Side-chain substitutions in a minibinder against a nuclear transport factor 2 family protein

The target is a nuclear transport factor 2 family protein from Bradyrhizobium.

Target sequence: MTDVLEIIRAYGAAWLEADEAERRRLLQISWSEDGAYEDPTASVVGREALIRHIADFQMRLPRTTIVLASGVDHHHGKFHFLWKMVGPDGQVSAEGRDFGEFDRDGRICRIAGFFGSPPPLPGALVF

Starting binder sequence: MTEKEKEILETAKYALIVYNKKKAGKLDEEFERAQKKVKKGLAKMNSQEWGAVFDNFDELYAAQ

All structures and binding outcomes here are computed predictions, not laboratory measurements.

Design 1. The starting binder, the first baseline, receives Q35W and L42M in helix 2. Gln35 packs against target Pro62 and hydrogen-bonds to the Arg63 backbone, while Leu42 grazes target Leu61. With these substitutions, the binder is predicted to bind more strongly. Trp35 lies against target Leu61 and Pro62, and binder Val18, Lys22 and Phe31 also gather on that proline. Broader nonpolar cover of this loop probably outweighs the hydrogen bonds lost by residues 22 and 35. Both substitutions enter the baseline.

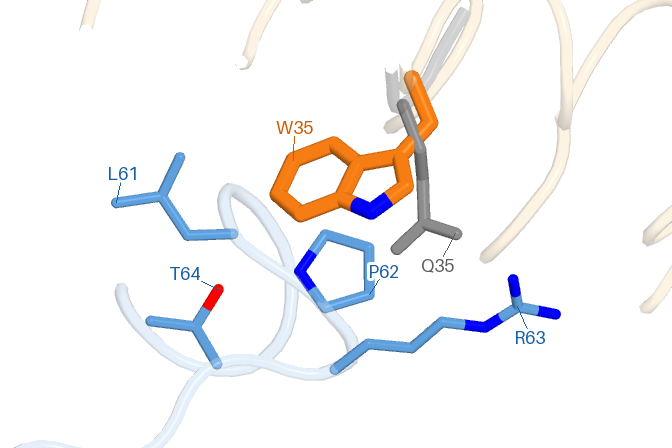
Q35W beside target Leu61, Pro62, Arg63 and Thr64, with the old side chain gray, the new one orange and target residues blue. Each close-up shows one of several predicted models, with close polar atoms joined by dashes; the discussion ignores those that don't recur across predictions.

Design 2. K22V replaces a helix 1 lysine resting on target Met59 and Pro62, and L27Y a loop leucine that brushes target Arg63. There is reason to expect much weaker binding. Tyr27 hydrogen-bonds to Arg63, but Val22 leaves Met59, binder Glu32 loses its salt bridge to Arg63, and Trp35 slips off Leu61 and Pro62. The new bond apparently cannot pay for this rearrangement, and the baseline stays.

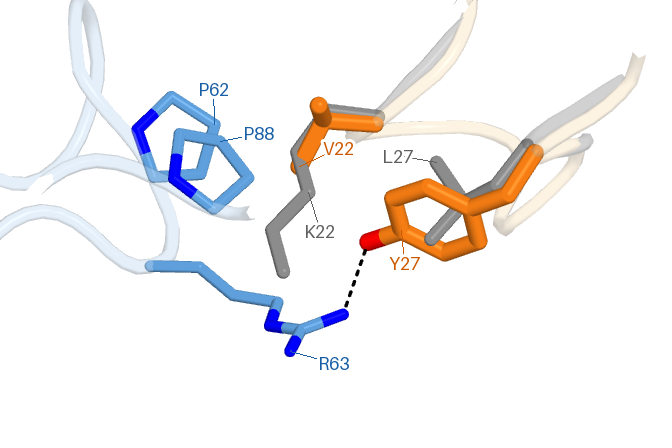
K22V and L27Y near target Pro62, Arg63 and Pro88, with the old binder laid onto the new pose.

Design 3. L27E changes the same leucine beside target Arg63, and F54W enlarges a helix 3 ring that touches target Thr41 and Arg60. Predicted recognition of the target improves over the baseline. Glu27 forms a salt bridge with Arg63, and Trp54 reaches target Leu61 as well as its earlier partners. Charge pairing and wider packing could each contribute, and both substitutions are carried forward.

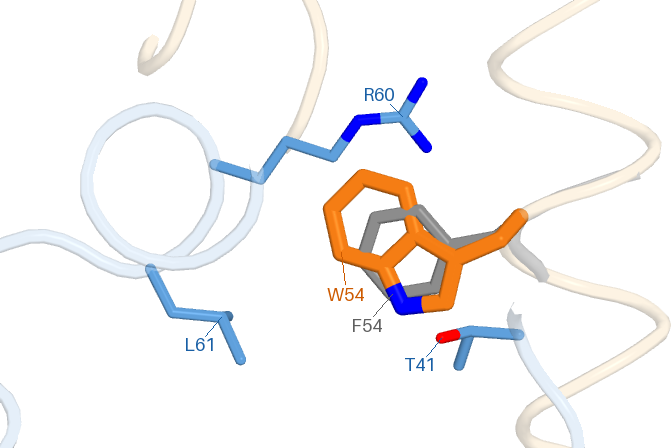
F54W with target Thr41, Arg60 and Leu61.

Design 4. F31Y adds a hydroxyl to the helix 2 ring lying on target Pro62 and Arg63, while M45Q alters a loop residue just touching target Phe115 and Gly116. Computed binding goes down sharply. Tyr31 keeps only Pro62, and Gln45 remains peripheral. Added polarity may be costly at either site, but the contacts hardly explain so large a drop. Neither is kept.

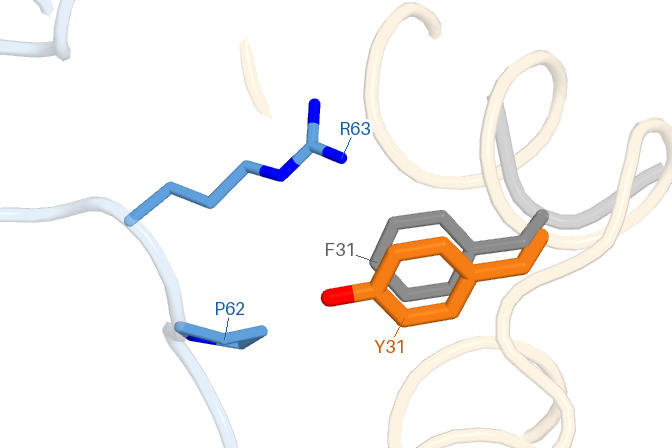
F31Y with target Pro62 and Arg63.

Design 5. K22E reverses the charge beside target Met59 and Pro62, and M42Q replaces a methionine lightly touching target Leu61 and Ser93. Modelled binding deteriorates. Glu22 keeps both partners and Gln42 hydrogen-bonds to Ser93, but binder Trp35 loses Leu61 and binder Trp50 loses target Met85 and Ala94. A polar amide may suit this largely nonpolar neighborhood poorly, though the charge reversal could also matter. The baseline is unchanged.

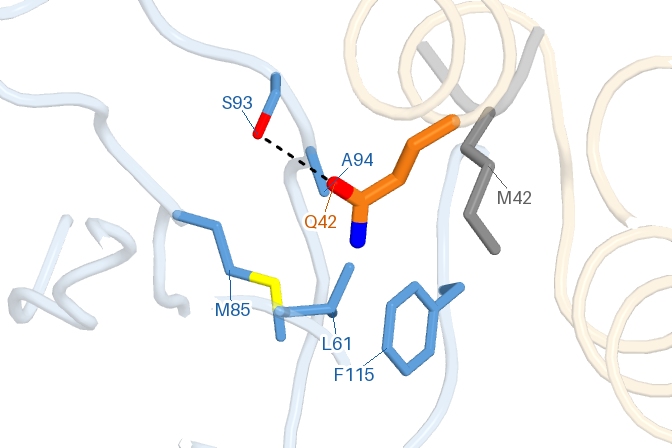
M42Q among target Leu61, Met85, Ser93, Ala94 and Phe115.

Design 6. K22Y puts a ring in place of the lysine on target Met59 and Pro62. S47T changes a helix 3 serine that touches target Pro40 and hydrogen-bonds to the Phe115 backbone. The resulting interface is predicted to bind about as well as before. Tyr22 keeps the lysine's partners, and Thr47 preserves the hydrogen bonds while adding target Phe114, although binder Lys23 leaves Met59. Both new residues seem able to do the old jobs, but neither is adopted.

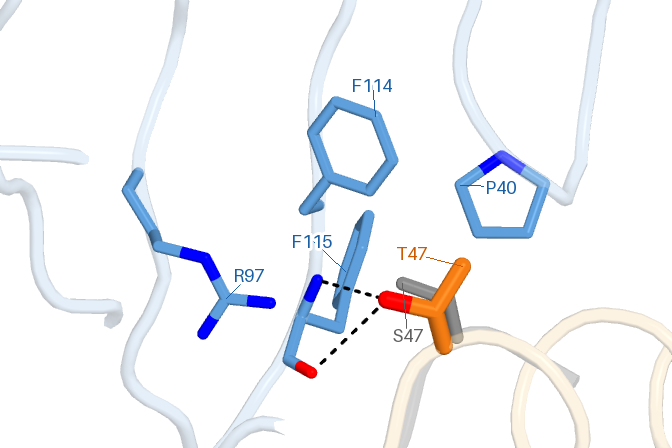
S47T with target Pro40, Arg97, Phe114 and Phe115.

Design 7. Y19R replaces a helix 1 tyrosine packed on target Met59 and Arg60, and E27F replaces the glutamate paired with target Arg63. So edited, the binder is expected to bind far less strongly. No reliable pose emerges, so new contacts cannot be read. Plausibly Arg19 is repelled by Arg60, while phenylalanine cannot form the salt bridge. Both are dropped.

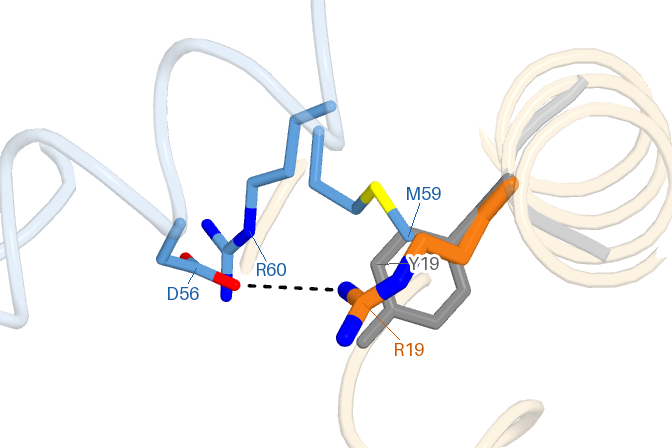
Y19R near target Asp56, Met59 and Arg60.

Design 8. E27D shortens the acid paired with target Arg63, and F31Y again alters the ring on target Pro62 and Arg63. The prediction gives reason to expect much weaker binding. Asp27 scarcely reaches Arg63, whereas Tyr31 holds both contacts this time. Side-chain length may matter as much as charge at position 27, but Tyr31, shared with design 4, is also suspect. The baseline stands.

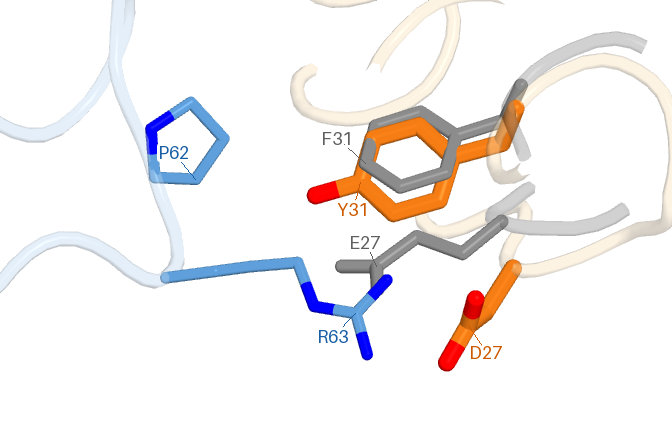
F31Y and E27D with target Pro62 and Arg63.

Design 9. E27K and E32D change the two acids paired with target Arg63, while Q48N and G51S change helix 3 residues that skim target Pro119 and Pro40, respectively. Predicted recognition is far poorer than in the baseline. Asp32 keeps its salt bridge and Ser51 packs on Pro40, but Lys27 and Asn48 find no stable partner. A positive charge near Arg63 is a likely liability, though four simultaneous changes obscure the cause. None is retained.

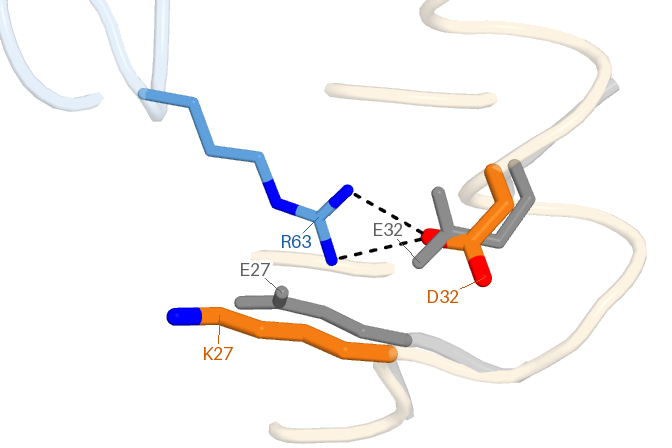
E32D and E27K with target Arg63.

Design 10. V18M lengthens a helix 1 residue on target Pro62, and F31K replaces the ring on target Pro62 and Arg63. Computed binding falls steeply. Met18 gains target Leu61, but Lys31 barely meets Pro62, Glu27 loses its salt bridge, and Trp35 moves off Leu61 and Pro62. Crowding by methionine or a positive charge near Arg63 could unsettle this cluster. The baseline is kept.

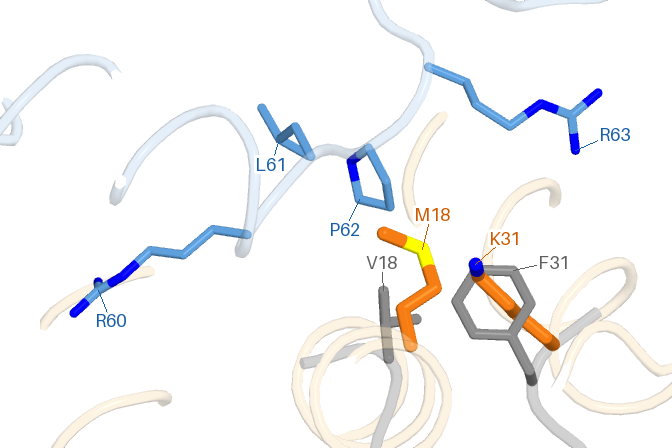
V18M and F31K with target Arg60, Leu61, Pro62 and Arg63.

Design 11. K23Y changes a helix 1 lysine on target Met59, and W54E replaces the tryptophan spanning target Thr41, Arg60 and Leu61. Binding deteriorates in the prediction. Tyr23 still touches Met59. Glu54 pairs with Arg60 but loses Leu61, and binder Asp58 gives up its own bridge to Arg60. The variant seems to swap one salt bridge for another while sacrificing aromatic packing, and it is set aside.

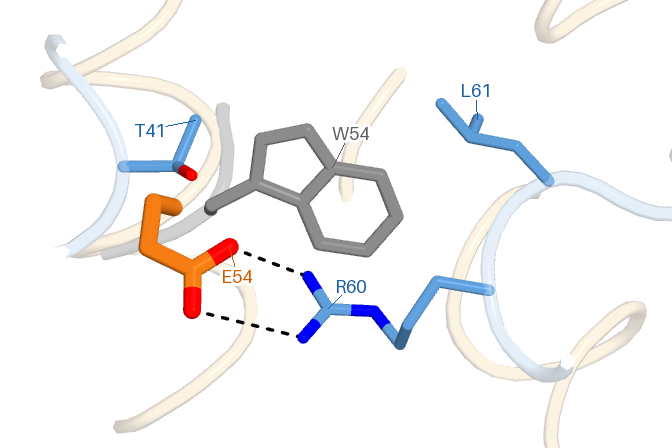
W54E with target Thr41, Arg60 and Leu61.

Design 12. V18A trims the valine on target Pro62, and N46D alters a loop residue skirting target Phe115 to Ser117 and Pro119. F57W and D58G replace helix 3 residues that respectively pack on and form a salt bridge with target Arg60. This interface is predicted to bind far worse, and its pose is uncertain. Reduced packing, a missing acid and a helix-loosening glycine are all possible causes. Nothing is carried forward.

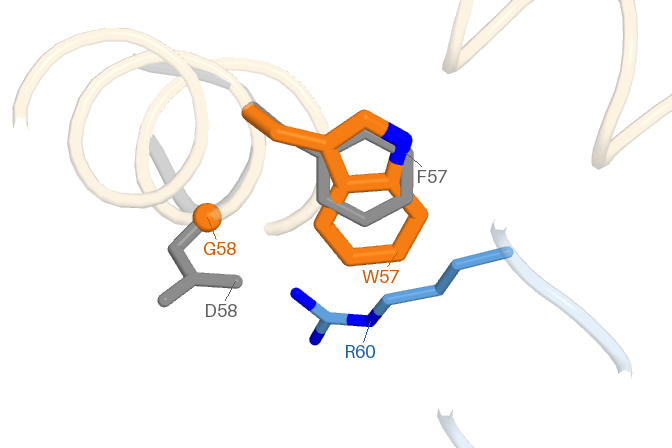
F57W and D58G near target Arg60, with the variant laid onto the earlier design's pose.

Design 13. F31I and F57M remove two binder rings, the first on target Pro62 and Arg63, the second on target Arg60. With this pair, the binder is predicted to bind much less strongly. Met57 still packs on Arg60, but Ile31 loses Pro62 and only grazes Arg63. This points tentatively to position 31, where a branched side chain cannot reproduce a flat ring. The baseline holds.

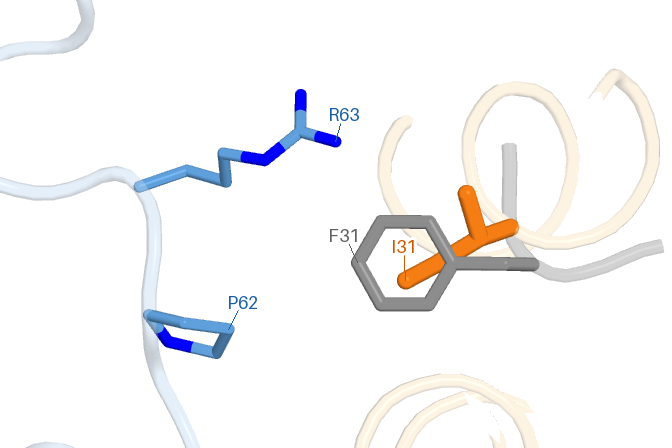
F31I with target Pro62 and Arg63.

Design 14. K39G removes a helix 2 side chain resting on target Ser93. In helix 3, W50F shrinks a ring touching target Leu61, Met85, Ala94 and Phe115, F57L replaces the ring on target Arg60, and Y61I changes a residue with no consistent contact. There is reason to expect stronger binding. Phe50 packs on target Thr41 and Phe115, Leu57 keeps Arg60, and Gly39 and Ile61 make only glancing contact. Binder Trp35 trades packing on Pro62 for a hydrogen bond to its backbone and gains target Gly87 and Pro88. Smaller side chains may let the helices settle more comfortably, though no single substitution can be credited. All four join the baseline.

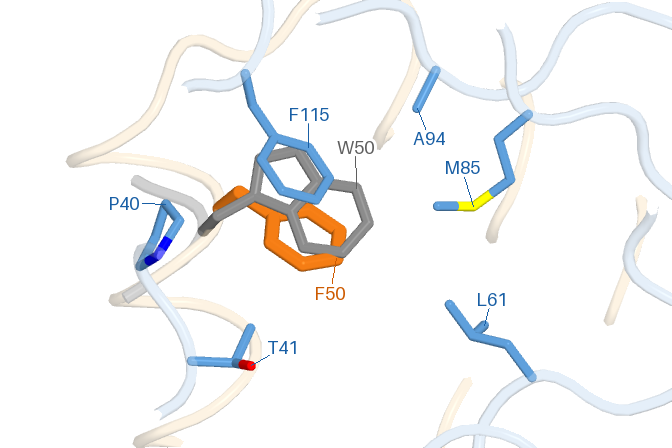
W50F among target Pro40, Thr41, Leu61, Met85, Ala94 and Phe115.

Design 15. N46M replaces the loop asparagine bordering target Phe115 to Ser117 and Pro119, and L57Q replaces the leucine on target Arg60. Modelled recognition is far poorer than in the new baseline, with no dependable pose. Asparagine may help shape the loop before helix 3, or glutamine may pack poorly along the arginine's hydrocarbon stem. Both are discarded.

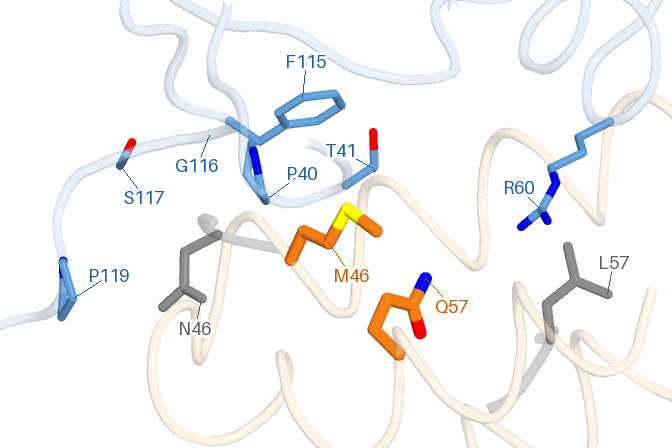
N46M and L57Q near target Pro40, Thr41, Arg60, Phe115 and Pro119, with the variant laid onto the earlier design's pose.

Design 16. M42T replaces a methionine now packed on target Leu61 and Ser93, and M45S one at the edge of target Phe115 and Gly116. Predicted binding drops greatly, and the binder cannot be placed with confidence. Two short polar residues probably leave unfilled the space that the methionines occupied. The baseline keeps both methionines.

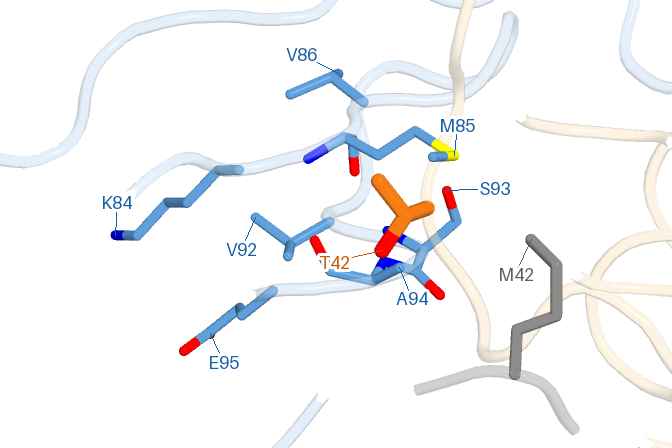
M42T near target Met85, Val92, Ser93 and Ala94, with the variant laid onto the earlier design's pose.

Design 17. E27S and D58V remove the acids paired with target Arg63 and Arg60, respectively. Computed binding deteriorates severely. Ser27 and Val58 each make only faint contact with their arginine. The two lost salt bridges offer a ready explanation, although their separate shares are unknown. The baseline is unchanged.

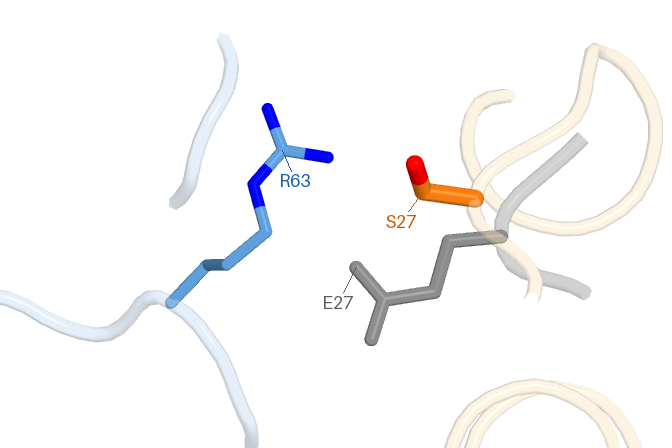
E27S with target Arg63.

Design 18. E27M replaces the glutamate paired with target Arg63, and A43P changes a helix 2 alanine whose backbone hydrogen-bonds to that of target Ser93. The interface is expected to bind far worse. Met27 has no lasting contact, and Pro43 merely packs against Ser93. Methionine lacks the charge, while proline has no amide hydrogen and can distort a helix, so either could be responsible. Neither is adopted.

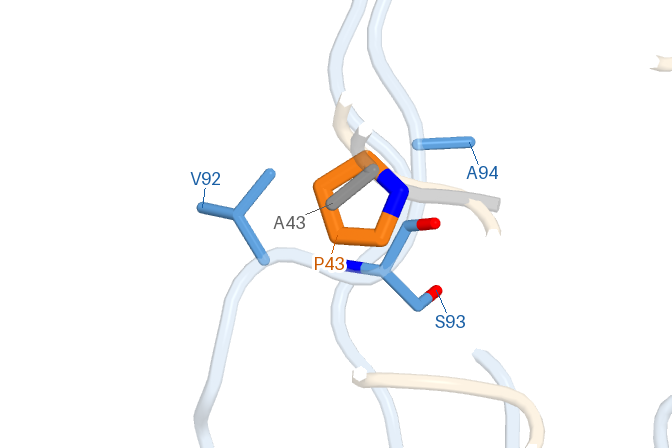
A43P with target Val92, Ser93 and Ala94.

Design 19. W35T replaces the tryptophan that touches target Leu61, Gly87, Pro88 and Ser93 and hydrogen-bonds to the Pro62 backbone. M42E replaces the methionine on target Leu61 and Ser93. After these substitutions, the binder is predicted to bind far less strongly. Thr35 retains only Pro88, and Glu42 hardly meets either partner. Threonine seems too small to span the two target loops, and a charge probably fits poorly beside Leu61. The baseline stays.

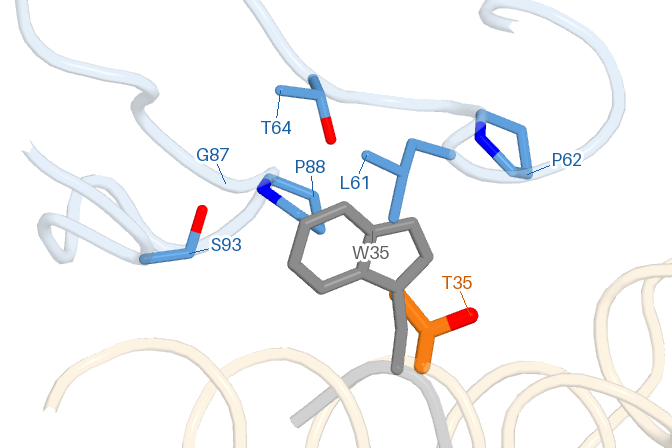
W35T with target Leu61, Pro62, Thr64, Gly87, Pro88 and Ser93.

The best binder overall is design 14, carrying L27E, Q35W, K39G, L42M, W50F, F54W, F57L and Y61I. Its interface is modelled with confidence, and it is predicted to bind far better than the starting binder.

Final sequence: MTEKEKEILETAKYALIVYNKKKAGKEDEEFERAWKKVGKGMAKMNSQEFGAVWDNLDELIAAQ

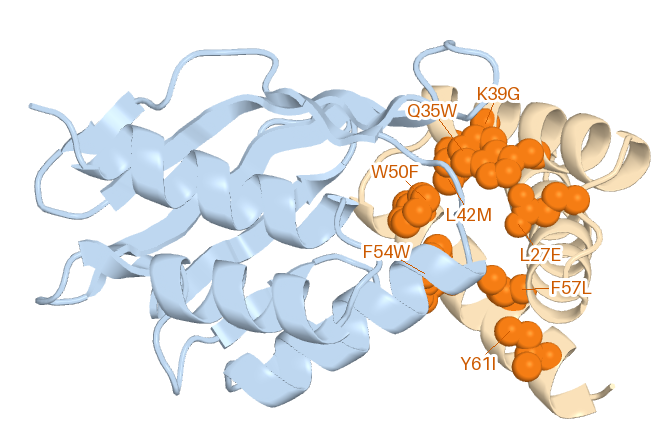
The whole final complex, with the target pale blue, the binder pale orange and side chains that differ from the start as orange spheres.

The predictions favor nonpolar cover of the target from Met59 to Pro62, flanked by acids for its two arginines. Because substitutions came in groups, each positional preference is an inference. On the binder, Val18, Tyr19 and Phe31 supply much of that cover, with tryptophan at 35 reaching across to target Pro88 and methionine at 42 against target Leu61 and Ser93. Glu27 and Glu32 pair with target Arg63, and Asp58 with target Arg60, which also takes packing from binder Trp54 and Leu57. Phenylalanine suffices at 50, beside target Thr41 and Phe115. Ala43 and Ser47 hydrogen-bond to the backbones of target Ser93 and Phe115, respectively, and tyrosine at 22 with threonine at 47 appears tolerated.

The predictions disfavor variants that shorten or remove Glu27, remove Asp58, replace Phe31, shrink Trp35, or put positive charge near either arginine. They also argue against polar residues at 42, 45 and 54 and proline at 43. A new hydrogen bond or salt bridge is not expected to help if established packing is lost along the way.